# Side-chain swaps in a minibinder against a Streptococcus 4'-phosphopantetheinyl transferase superfamily protein

The target is a 4'-phosphopantetheinyl transferase superfamily protein from Streptococcus.

Target sequence: MNERIKAKHCQGKRFANYVDYIGTIMHSKLIILNFQSDKKEQQRLANKIILSEKNLLYHSKSYSKEFVAIIFSSEFCSVDIEYKRELSCRERKVLFDFIHNENDDVDFDNTDISNYILKIWTLKEAYSKYLQRGLYLNLSEIIVHSTNIDGKYSLGIQGYNTKEAVLLEDSDYFTSFII

Starting binder sequence: SEMKARRKSALERTVEIKRKLNPGDTDTIAMIADLAENVDDDANDEEVMIVLQMEAYIAEYDSGKLSDAEAMEALDGAIHGALKLYQQSPLASQ

This is the structural model for those sequences.
């Protein structure tokens, strides 16, 4: 019934795995591209892939350095990707204040503070996009909790329905999506 | 390019507003000011949406349609998006 998404690190114009979850009710496809070109060419390729998908009518995309994540679904969906990097002391302070909620409760194994922030950031960005409130939602209003399923997290804001997100880790990035 | 100049200008105006309304947030102000001086020449469609939203909020604040608190909340969200995207060239950090 439940299937976990397995994203493959892709080099060049390759396609990753997709997820089928909630049994057989809904299908989705996640594609992660590694495309080292200028931003306009990256966008052109992503848009060409989106236009070529004829069966899964909902989509979301996210850029982070050379990586582009695109998710397709039979229902509304969202994706966020963040390349792995060390955050400066100032970056950690500012970003933590933007994203942190005192009620956040996640069980990230073996994670340093930069990776903690990036993981939370991808999860909360995916949720913000799913709500269609854009990038201007105060991410610190979002509460994230681990679930009893590895790689799945519950996100919510007081007064809004909660949603589960999947967080995938690659050697070079984190990506989170909601289907 | 025009898009680079617009992103820089919107960030500079945002710094001005943030200094006026929340001067104690010196680390955020410094990061935005740094970002404004280092905006990439190129922009993807998500970066274009961020600058359009930032310009809209600035215009609403300048016209009196947003309170100080409303403007700070809206601009802080736009700042977050800019910090995520504006300096992440697919080529620059080799």
């Amino acid at each position: 019934m439940n299937e976990r998404i397995k994203a493959k690190h892709c080099q060049g114009k390759r396609f990753a795995n997709y997820v089928d979850y909630i049994g057989t009710i809904m299908h989705s496809k996640l594609i992660i591209l590694n495309f080292q070109s200028d931003k306009k060419e990256q966008q052109r390729l992503a848009n060409k892939i989106i236009l070529s998908e004829k069966n899964l009518l909902y989509h979301s995309k996210s850029y982070s350095k050379e990586f582009v994540a695109i998710i397709f679904s039979s229902e509304f969906c969202s994706v966020d990707i963040e390349y792995k990097r060390e955050l400066s002391c100032r970056e950690r302070k500012v970003l933590f204040d933007f994203i942190h909620n005192e009620n956040d409760d996640v069980d990230f194994d073996n994670t340093d503070i930069s990776n903690y922030i990036l993981k939370i950031w991808t999860l909360k960005e995916a949720y913000s996009k799913y709500l269609q409130r854009g990038l201007y939602l105060n991410l610190s209003e979002i509460i994230v909790h681990s679930t009893n399923i590895d790689g799945k997290y519950s996100l919510g804001i007081q007064g809004y329905n909660t949603k589960e997100a999947v967080l995938l880790e690659d050697s070079d990035y984190f990506t989170s999506f909601i289907i | 390019s025009e898009m680079k100049a617009r992103r820089k200008s919107a960030l500079e105006r945002t710094v001005e507003i943030k200094r006026k309304l929340n001067p104690g947030d010196t680390d955020t102000i410094a990061m935005i000011a740094d970002l404004a001086e280092n905006v990439d020449d190129d922009a993807n469609d998500e970066e274009v949406m961020i600058v359009l939203q930032m310009e809209a909020y600035i215009a609403e604040y300048d016209s009196g349609k947003l309170s100080d608190a409303e403007a700070m909340e809206a601009l802080d969200g736009a700042i977050h998006g800019a910090l995520k995207l504006y300096q992440q060239s697919p080529l620059a950090s080799q």

All structures and effects described here come from computational prediction, and none is measured in the laboratory.

## 1. A43Y, H80Y, P90W

In the starting binder, A43 grazes target K39, K40 and Q43, H80 hydrogen-bonds to target W121 and E125, and P90 rests against target S37, K39 and Q42. Predicted binding is reduced. Y80 reaches target F98 and I99 but loses the hydrogen bond to E125, while W90 meets target Q36 instead of its former partners. Either change may contribute.

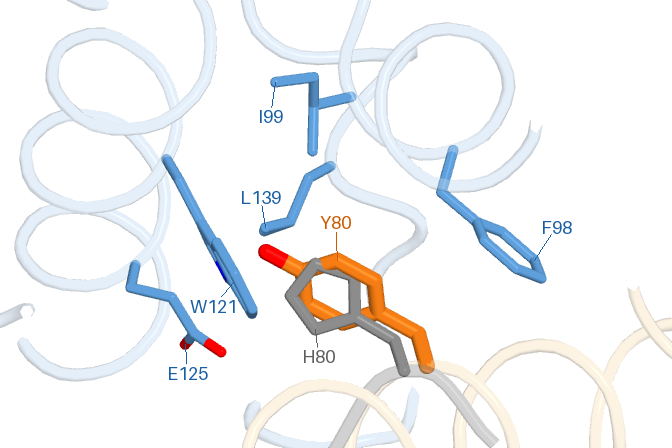
H80Y beside target F98, W121, E125 and L139, with the old side chain gray, the new one orange and target residues blue. These views use one predicted model apiece and draw its polar contacts as dashes; some don't hold up in repeat predictions, and the text doesn't count them.

## 2. L83Q, K84R, S93N

On helix 4, binder L83 lightly contacts target V94 and F98, and K84 forms salt bridges with target D80 and E82. Binder S93 has no steady partner. The variant is predicted to bind far worse than the start and cannot be placed reliably. Polar glutamine may suit the hydrophobic patch poorly, or arginine may not fit the lysine site.

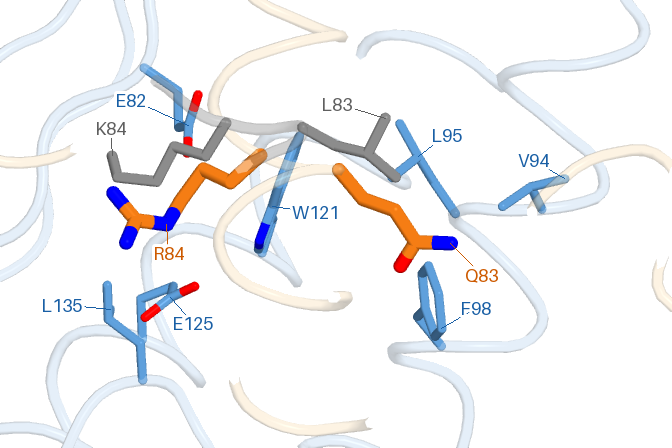
K84R and L83Q overlaid on the earlier pose, near target E82, V94, F98 and W121.

## 3. E73Q, A78T, P90I

Binder E73 lies near the like-charged target E141, A78 makes no lasting contact, and P90 sits against target S37, K39 and Q42. Predicted binding is greatly reduced, with no dependable pose. Any relief of charge repulsion is apparently outweighed, but the contacts do not show by what.

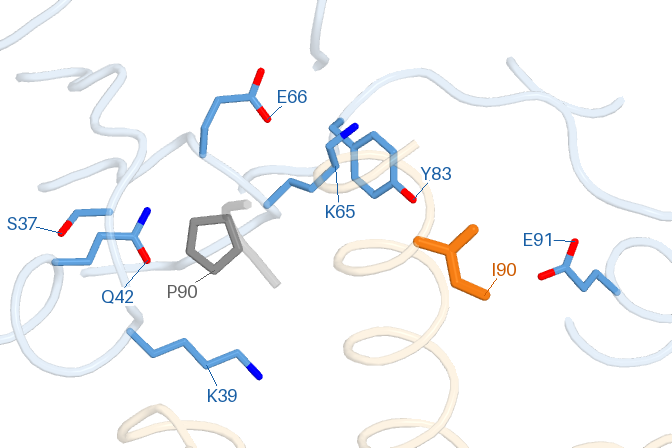
P90I overlaid on the earlier pose, near target S37, K39 and Q42.

## 4. E47L, K84R, S93I

Binder E47, on helix 3, forms a salt bridge with target K39, K84 pairs with target D80 and E82, and S93 is free. This variant is predicted to bind far worse, and its placement is uncertain. Leucine cannot replace the charge pair at position 47, and K84R, shared with variant 2, is another possible cause.

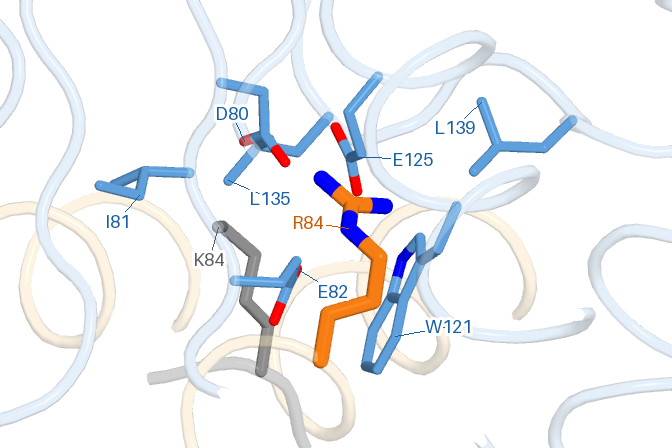
K84R overlaid on the earlier pose, near target D80, E82, W121 and E125.

## 5. Q53M, K84R, L91F

Binder Q53 brushes target Y136, K84 lies against target W121 while making its salt bridges, and L91 contacts target S37. Predicted binding is sharply reduced, so the start remains the running best. The binder docks differently, with M53 against target E91 and V94 and neither R84 nor F91 steadily engaged. Every K84R variant fares badly, suggesting that positive charge alone is insufficient here, although the swap is never isolated.

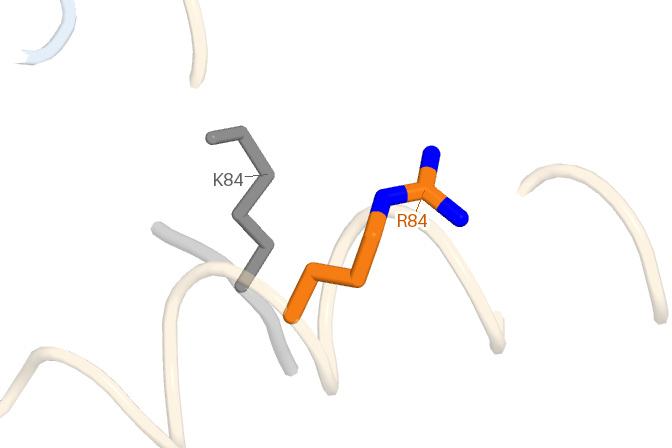
K84R, with the earlier binder overlaid on the new pose and no target residue close enough to draw.

## 6. A43V, Y57L, L91A

Binder A43 skims target K39, K40 and Q43, Y57 on helix 3 leans on target Y136, and L91 contacts target S37. Predicted binding is improved, and all three swaps enter the running best.

The pose shifts, and L57 contacts both target L135 and Y136. Binder Q53 gains a hydrogen bond to the target L135 backbone, and binder E60 gains one to target Y136. V43 stays peripheral and A91 has no steady contact. The smaller leucine may let helix 3 settle against this hydrophobic target loop, though its share of the gain is unknown.

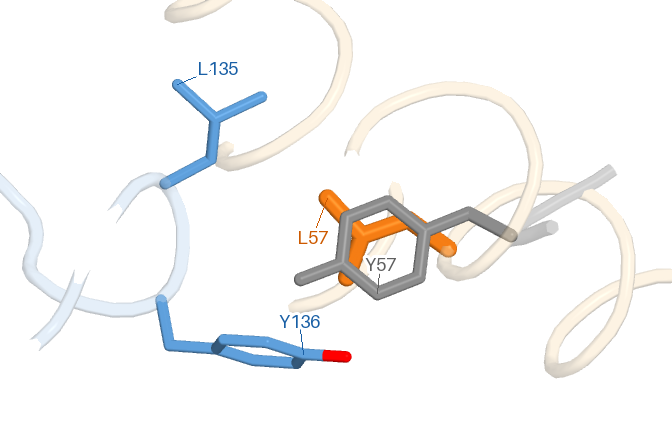
Y57L beside target L135 and Y136.

## 7. E46F, K84E, Y86L

In the new running best, binder E46 hydrogen-bonds to the target Y63 backbone, K84 now pairs with target E125, and Y86 hydrogen-bonds to target E91. The variant is predicted to bind far worse, and no reliable pose emerges. Glutamate at position 84 would face another acid, and neither F46 nor L86 can make a side-chain hydrogen bond, so each swap is a plausible cause.

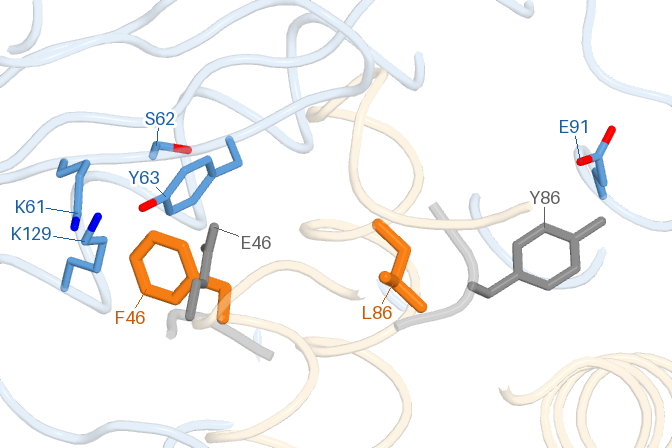
E46F and Y86L overlaid on the earlier pose, near target Y63, E91 and K129.

## 8. D27E, E47F, H80R

Binder D27 forms salt bridges with target R90 and K93, and E47 with target K39. Binder H80 hydrogen-bonds to target E125 amid F98, L135 and L139. The swaps greatly reduce predicted binding.

In a shifted pose, E27 keeps only target R90, and F47 disengages. R80 forms a salt bridge with target E125, but both it and binder L57 lose target L135. New salt bridges, including those from binder K84 to target D80 and E82, apparently do not offset the losses.

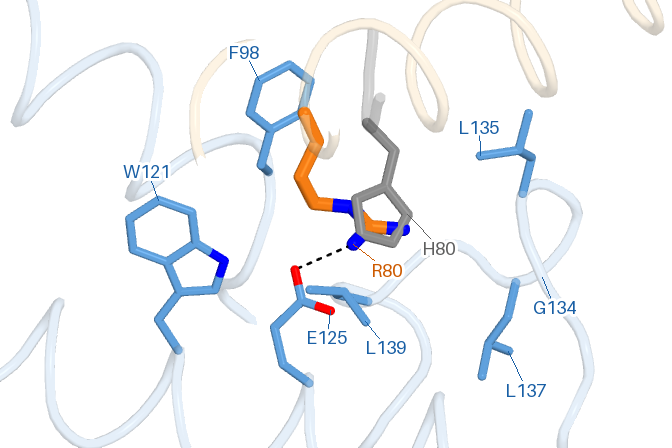
H80R among target F98, E125, L135 and L139.

## 9. E46I, A56V, Y86F

Binder E46 and Y86 hydrogen-bond to target Y63 and E91, respectively, while A56 has no steady partner. Predicted binding is strongly reduced. I46 still touches target Y63 without bonding to it, F86 disengages, and the shifted binder loses the contacts with target L135 and Y136 gained in variant 6. Together with variant 7, this suggests that a polar group matters at position 46, 86 or both.

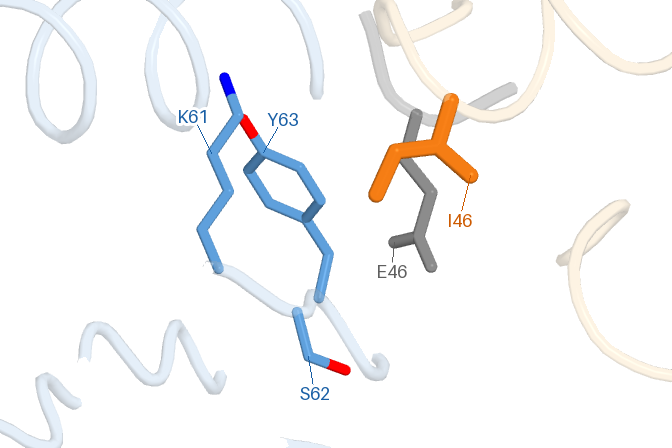
E46I beside target K61, S62 and Y63.

## 10. T28V, D42W, Q87H

Binder T28 contacts target V94, loop residue D42 hydrogen-bonds with target K39, and Q87 lies against target E82 and W121. Predicted binding is essentially unchanged, and the swaps are not kept. V28 retains its partner, W42 spreads over target K39, K40 and Q43, and H87 hydrogen-bonds to target E82 and R85. Losses elsewhere, including the bond from binder Y86 to target E91, may cancel these additions.

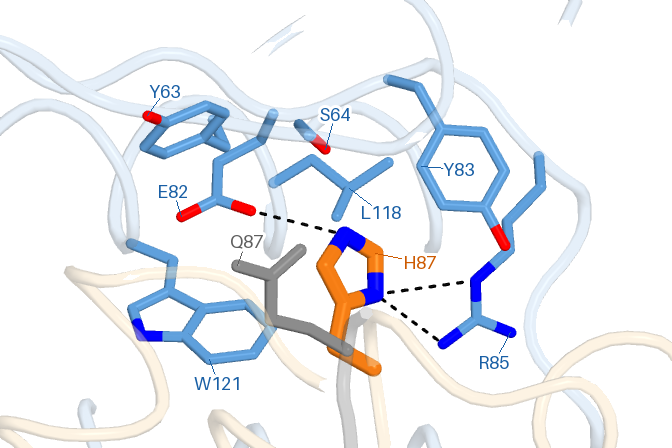
Q87H near target E82, Y83, R85 and W121.

## 11. A30Y, M31V, N44L

On helix 2, binder A30 just reaches target R90, and M31 spans target R90, E91 and V94. Binder N44 rests on target Y63. The variant is predicted to bind far worse.

Y30 lies against target R90 and L44 adds target K39, but V31 no longer reaches target E91. As the pose shifts, binder D45 loses its salt bridge to target K61 and its hydrogen bond to target Y63. The reshaped surface may displace the binder from these polar anchors.

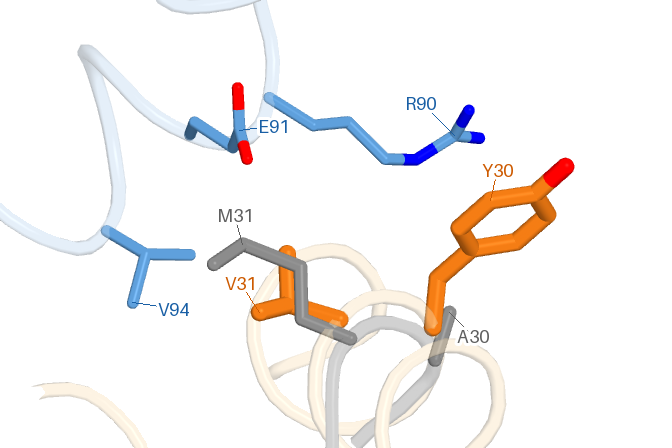
M31V and A30Y beside target R90, E91 and V94.

## 12. I79N, L83Y, P90L

Binder I79 contacts target F98, L83 contacts target L95 and F98, and P90 now has no steady partner. A large reduction in predicted binding follows, without a trustworthy pose. Asparagine is probably too polar for this hydrophobic patch, and tyrosine may be too bulky.

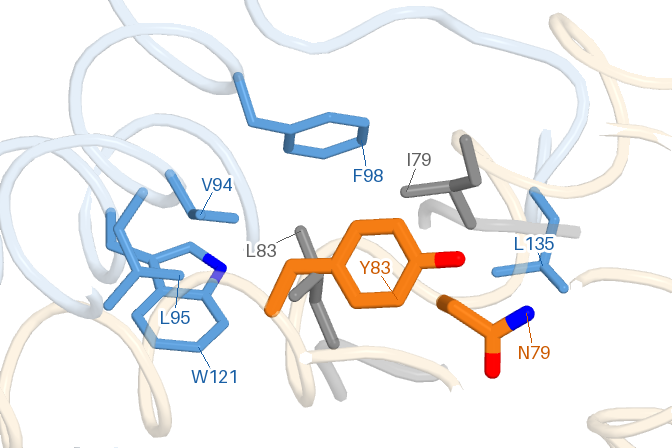
L83Y and I79N overlaid on the earlier pose, near target V94, L95 and F98.

## 13. M31I, D76I, Q87L

Binder M31 covers target R90, E91 and V94, D76 grazes target F98 and N138, and Q87 meets target E82 and W121. The variant is predicted to bind better and becomes the running best.

I31 keeps the same partners, and I76 makes fuller contact with target F98 and N138. L87 adds target L95 and a backbone hydrogen bond to target R85. Binder L83 also gains target V94, and binder K84 gains target W121. Extending the nonpolar face of helix 4 along the target's hydrophobic surface is a likely explanation, although no swap is tested alone.

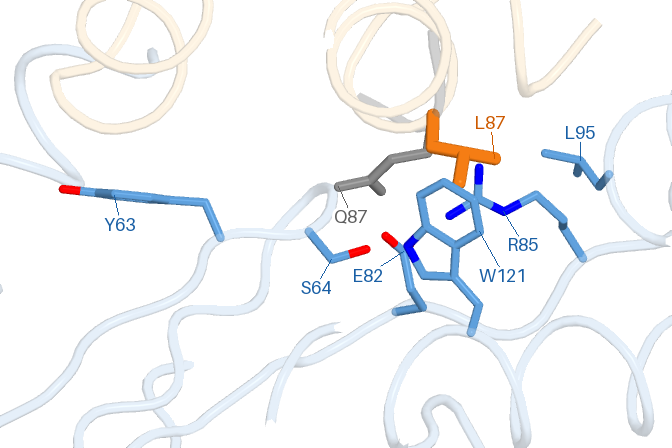
Q87L among target E82, R85, L95 and W121.

## 14. T28A, E37D, A74V

Binder T28 touches target V94, whereas E37 and A74 make no lasting contact. Predicted binding is about the same, and the running best stands. A28 still reaches target V94, and the other two positions remain free. Binder Q53 loses its hydrogen bond to target L135, which suggests that this bond is dispensable here.

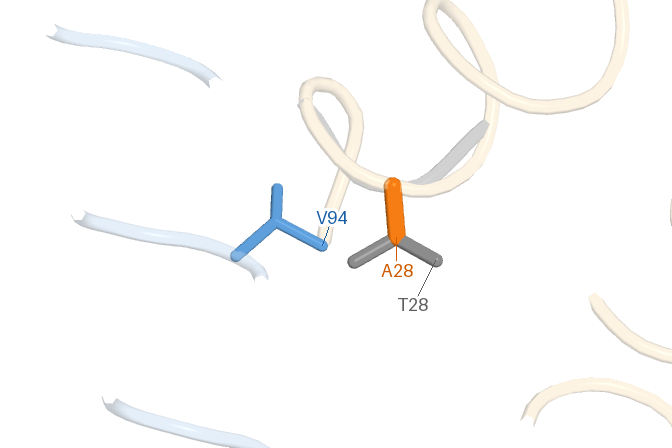
T28A beside target V94.

## 15. D42E, L57H, G81E

Binder D42 hydrogen-bonds with target K39, L57 sits against target L135 and Y136, and G81 brushes target L135. Predicted binding is greatly reduced. E42 and H57 retain only glancing contacts, E81 has no steady one, and the shifted pose breaks the hydrogen bonds from binder D45 and E46 to target Y63. Since position 42 tolerates tryptophan in variant 10, the polar groups introduced near target L135 seem the likelier cause.

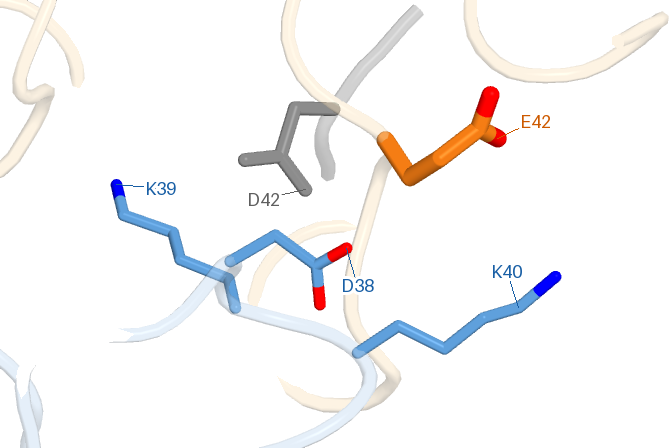
D42E beside target D38, K39 and K40.

## 16. T28L, A78L, I79L

Binder T28 meets target V94, I79 meets target F98, and A78 has no steady partner. The swaps leave predicted binding essentially unchanged and are not carried forward. L28 and L79 keep the same partners, and L78 stays free. Position 28 appears permissive, while position 79 may depend more on hydrophobicity than on exact branching.

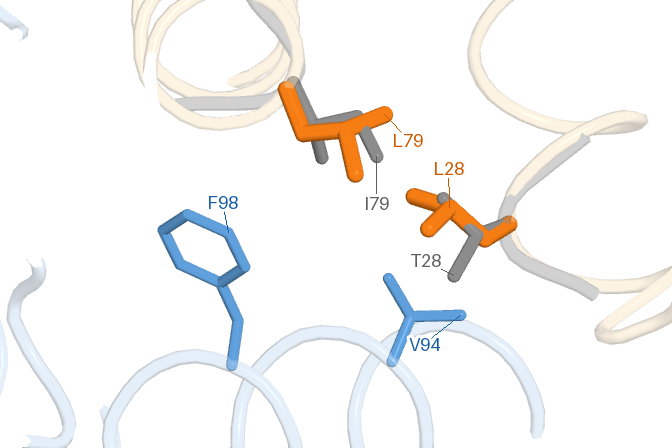
T28L and I79L beside target V94 and F98.

## 17. M3E, I31L, V43A

Binder M3 makes no steady contact, I31 lies on target R90, E91 and V94, and V43 skims target K39 and K40. This variant is predicted to bind about as well as the running best, which is retained. L31 preserves the contacts of isoleucine, E3 is free, and A43 remains peripheral. Target K39 loses contacts with binder D42 and E47 but gains a salt bridge to binder D40, possibly an even trade.

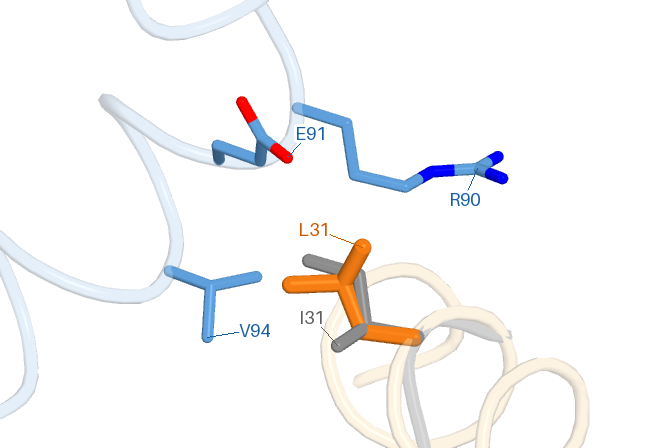
I31L beside target R90, E91 and V94.

## 18. I31L, N44H, L57V

Binder I31 contacts target R90, E91 and V94, N44 contacts target Y63, and L57 contacts target L135 and Y136. Predicted binding is effectively unchanged, so the swaps are not adopted. L31 keeps the same partners, and H44 adds target K39. The shorter V57 loses target L135, but binder M54 takes up that contact, which may compensate. The hydrogen bond from binder E46 to target Y63 also disappears, so it seems not to be essential by itself.

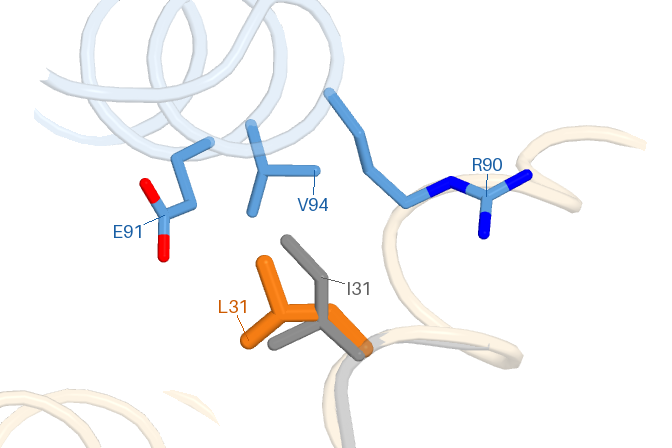
I31L with target R90, E91 and V94.

## Final design and target preferences

The overall best is variant 13, which carries M31I, A43V, Y57L, D76I, Q87L and L91A. It is predicted to bind far better than the start, with a confidently modelled interface.

Final binder sequence: SEMKARRKSALERTVEIKRKLNPGDTDTIAIIADLAENVDDDVNDEEVMIVLQMEALIAEYDSGKLSDAEAMEALIGAIHGALKLYLQSPAASQ

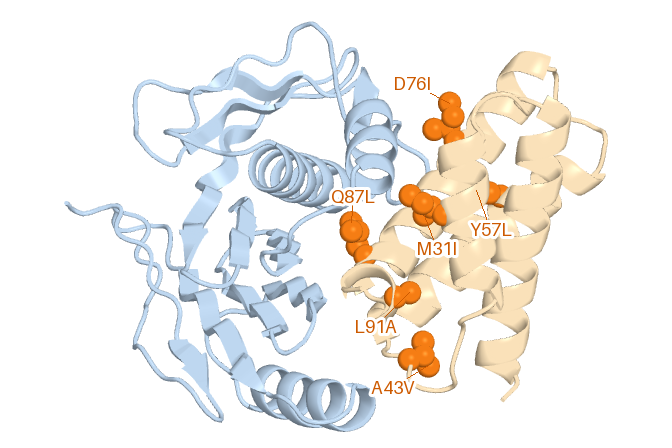
The final complex, with the target pale blue, the binder pale orange and side chains that differ from the start as orange spheres.

The predictions favor an aliphatic face on binder helix 4, where I76, I79, L83 and L87 cover target V94, L95, F98 and W121. Alongside it, binder H80 and K84 engage target E125, and binder Y86 hydrogen-bonds to target E91. Leucine or valine at binder position 57 suits the target loop bearing L135 and Y136, and isoleucine or leucine at position 31 suits the surface around target V94.

Acidic side chains complete the modelled interface: binder D27 pairs with target R90 and K93, D45 with target K61, and E47 with target K39, while E46 lies against target Y63. Binder position 28 accepts several small or aliphatic residues, and position 43 accepts alanine or valine.

The predictions disfavor variants that replace binder H80, K84 or Y86, even with similar residues, that make E46 or E47 hydrophobic, or that put polar groups at positions 57, 79, 81 or 83. Because the swaps are made in groups, each of these preferences remains an inference.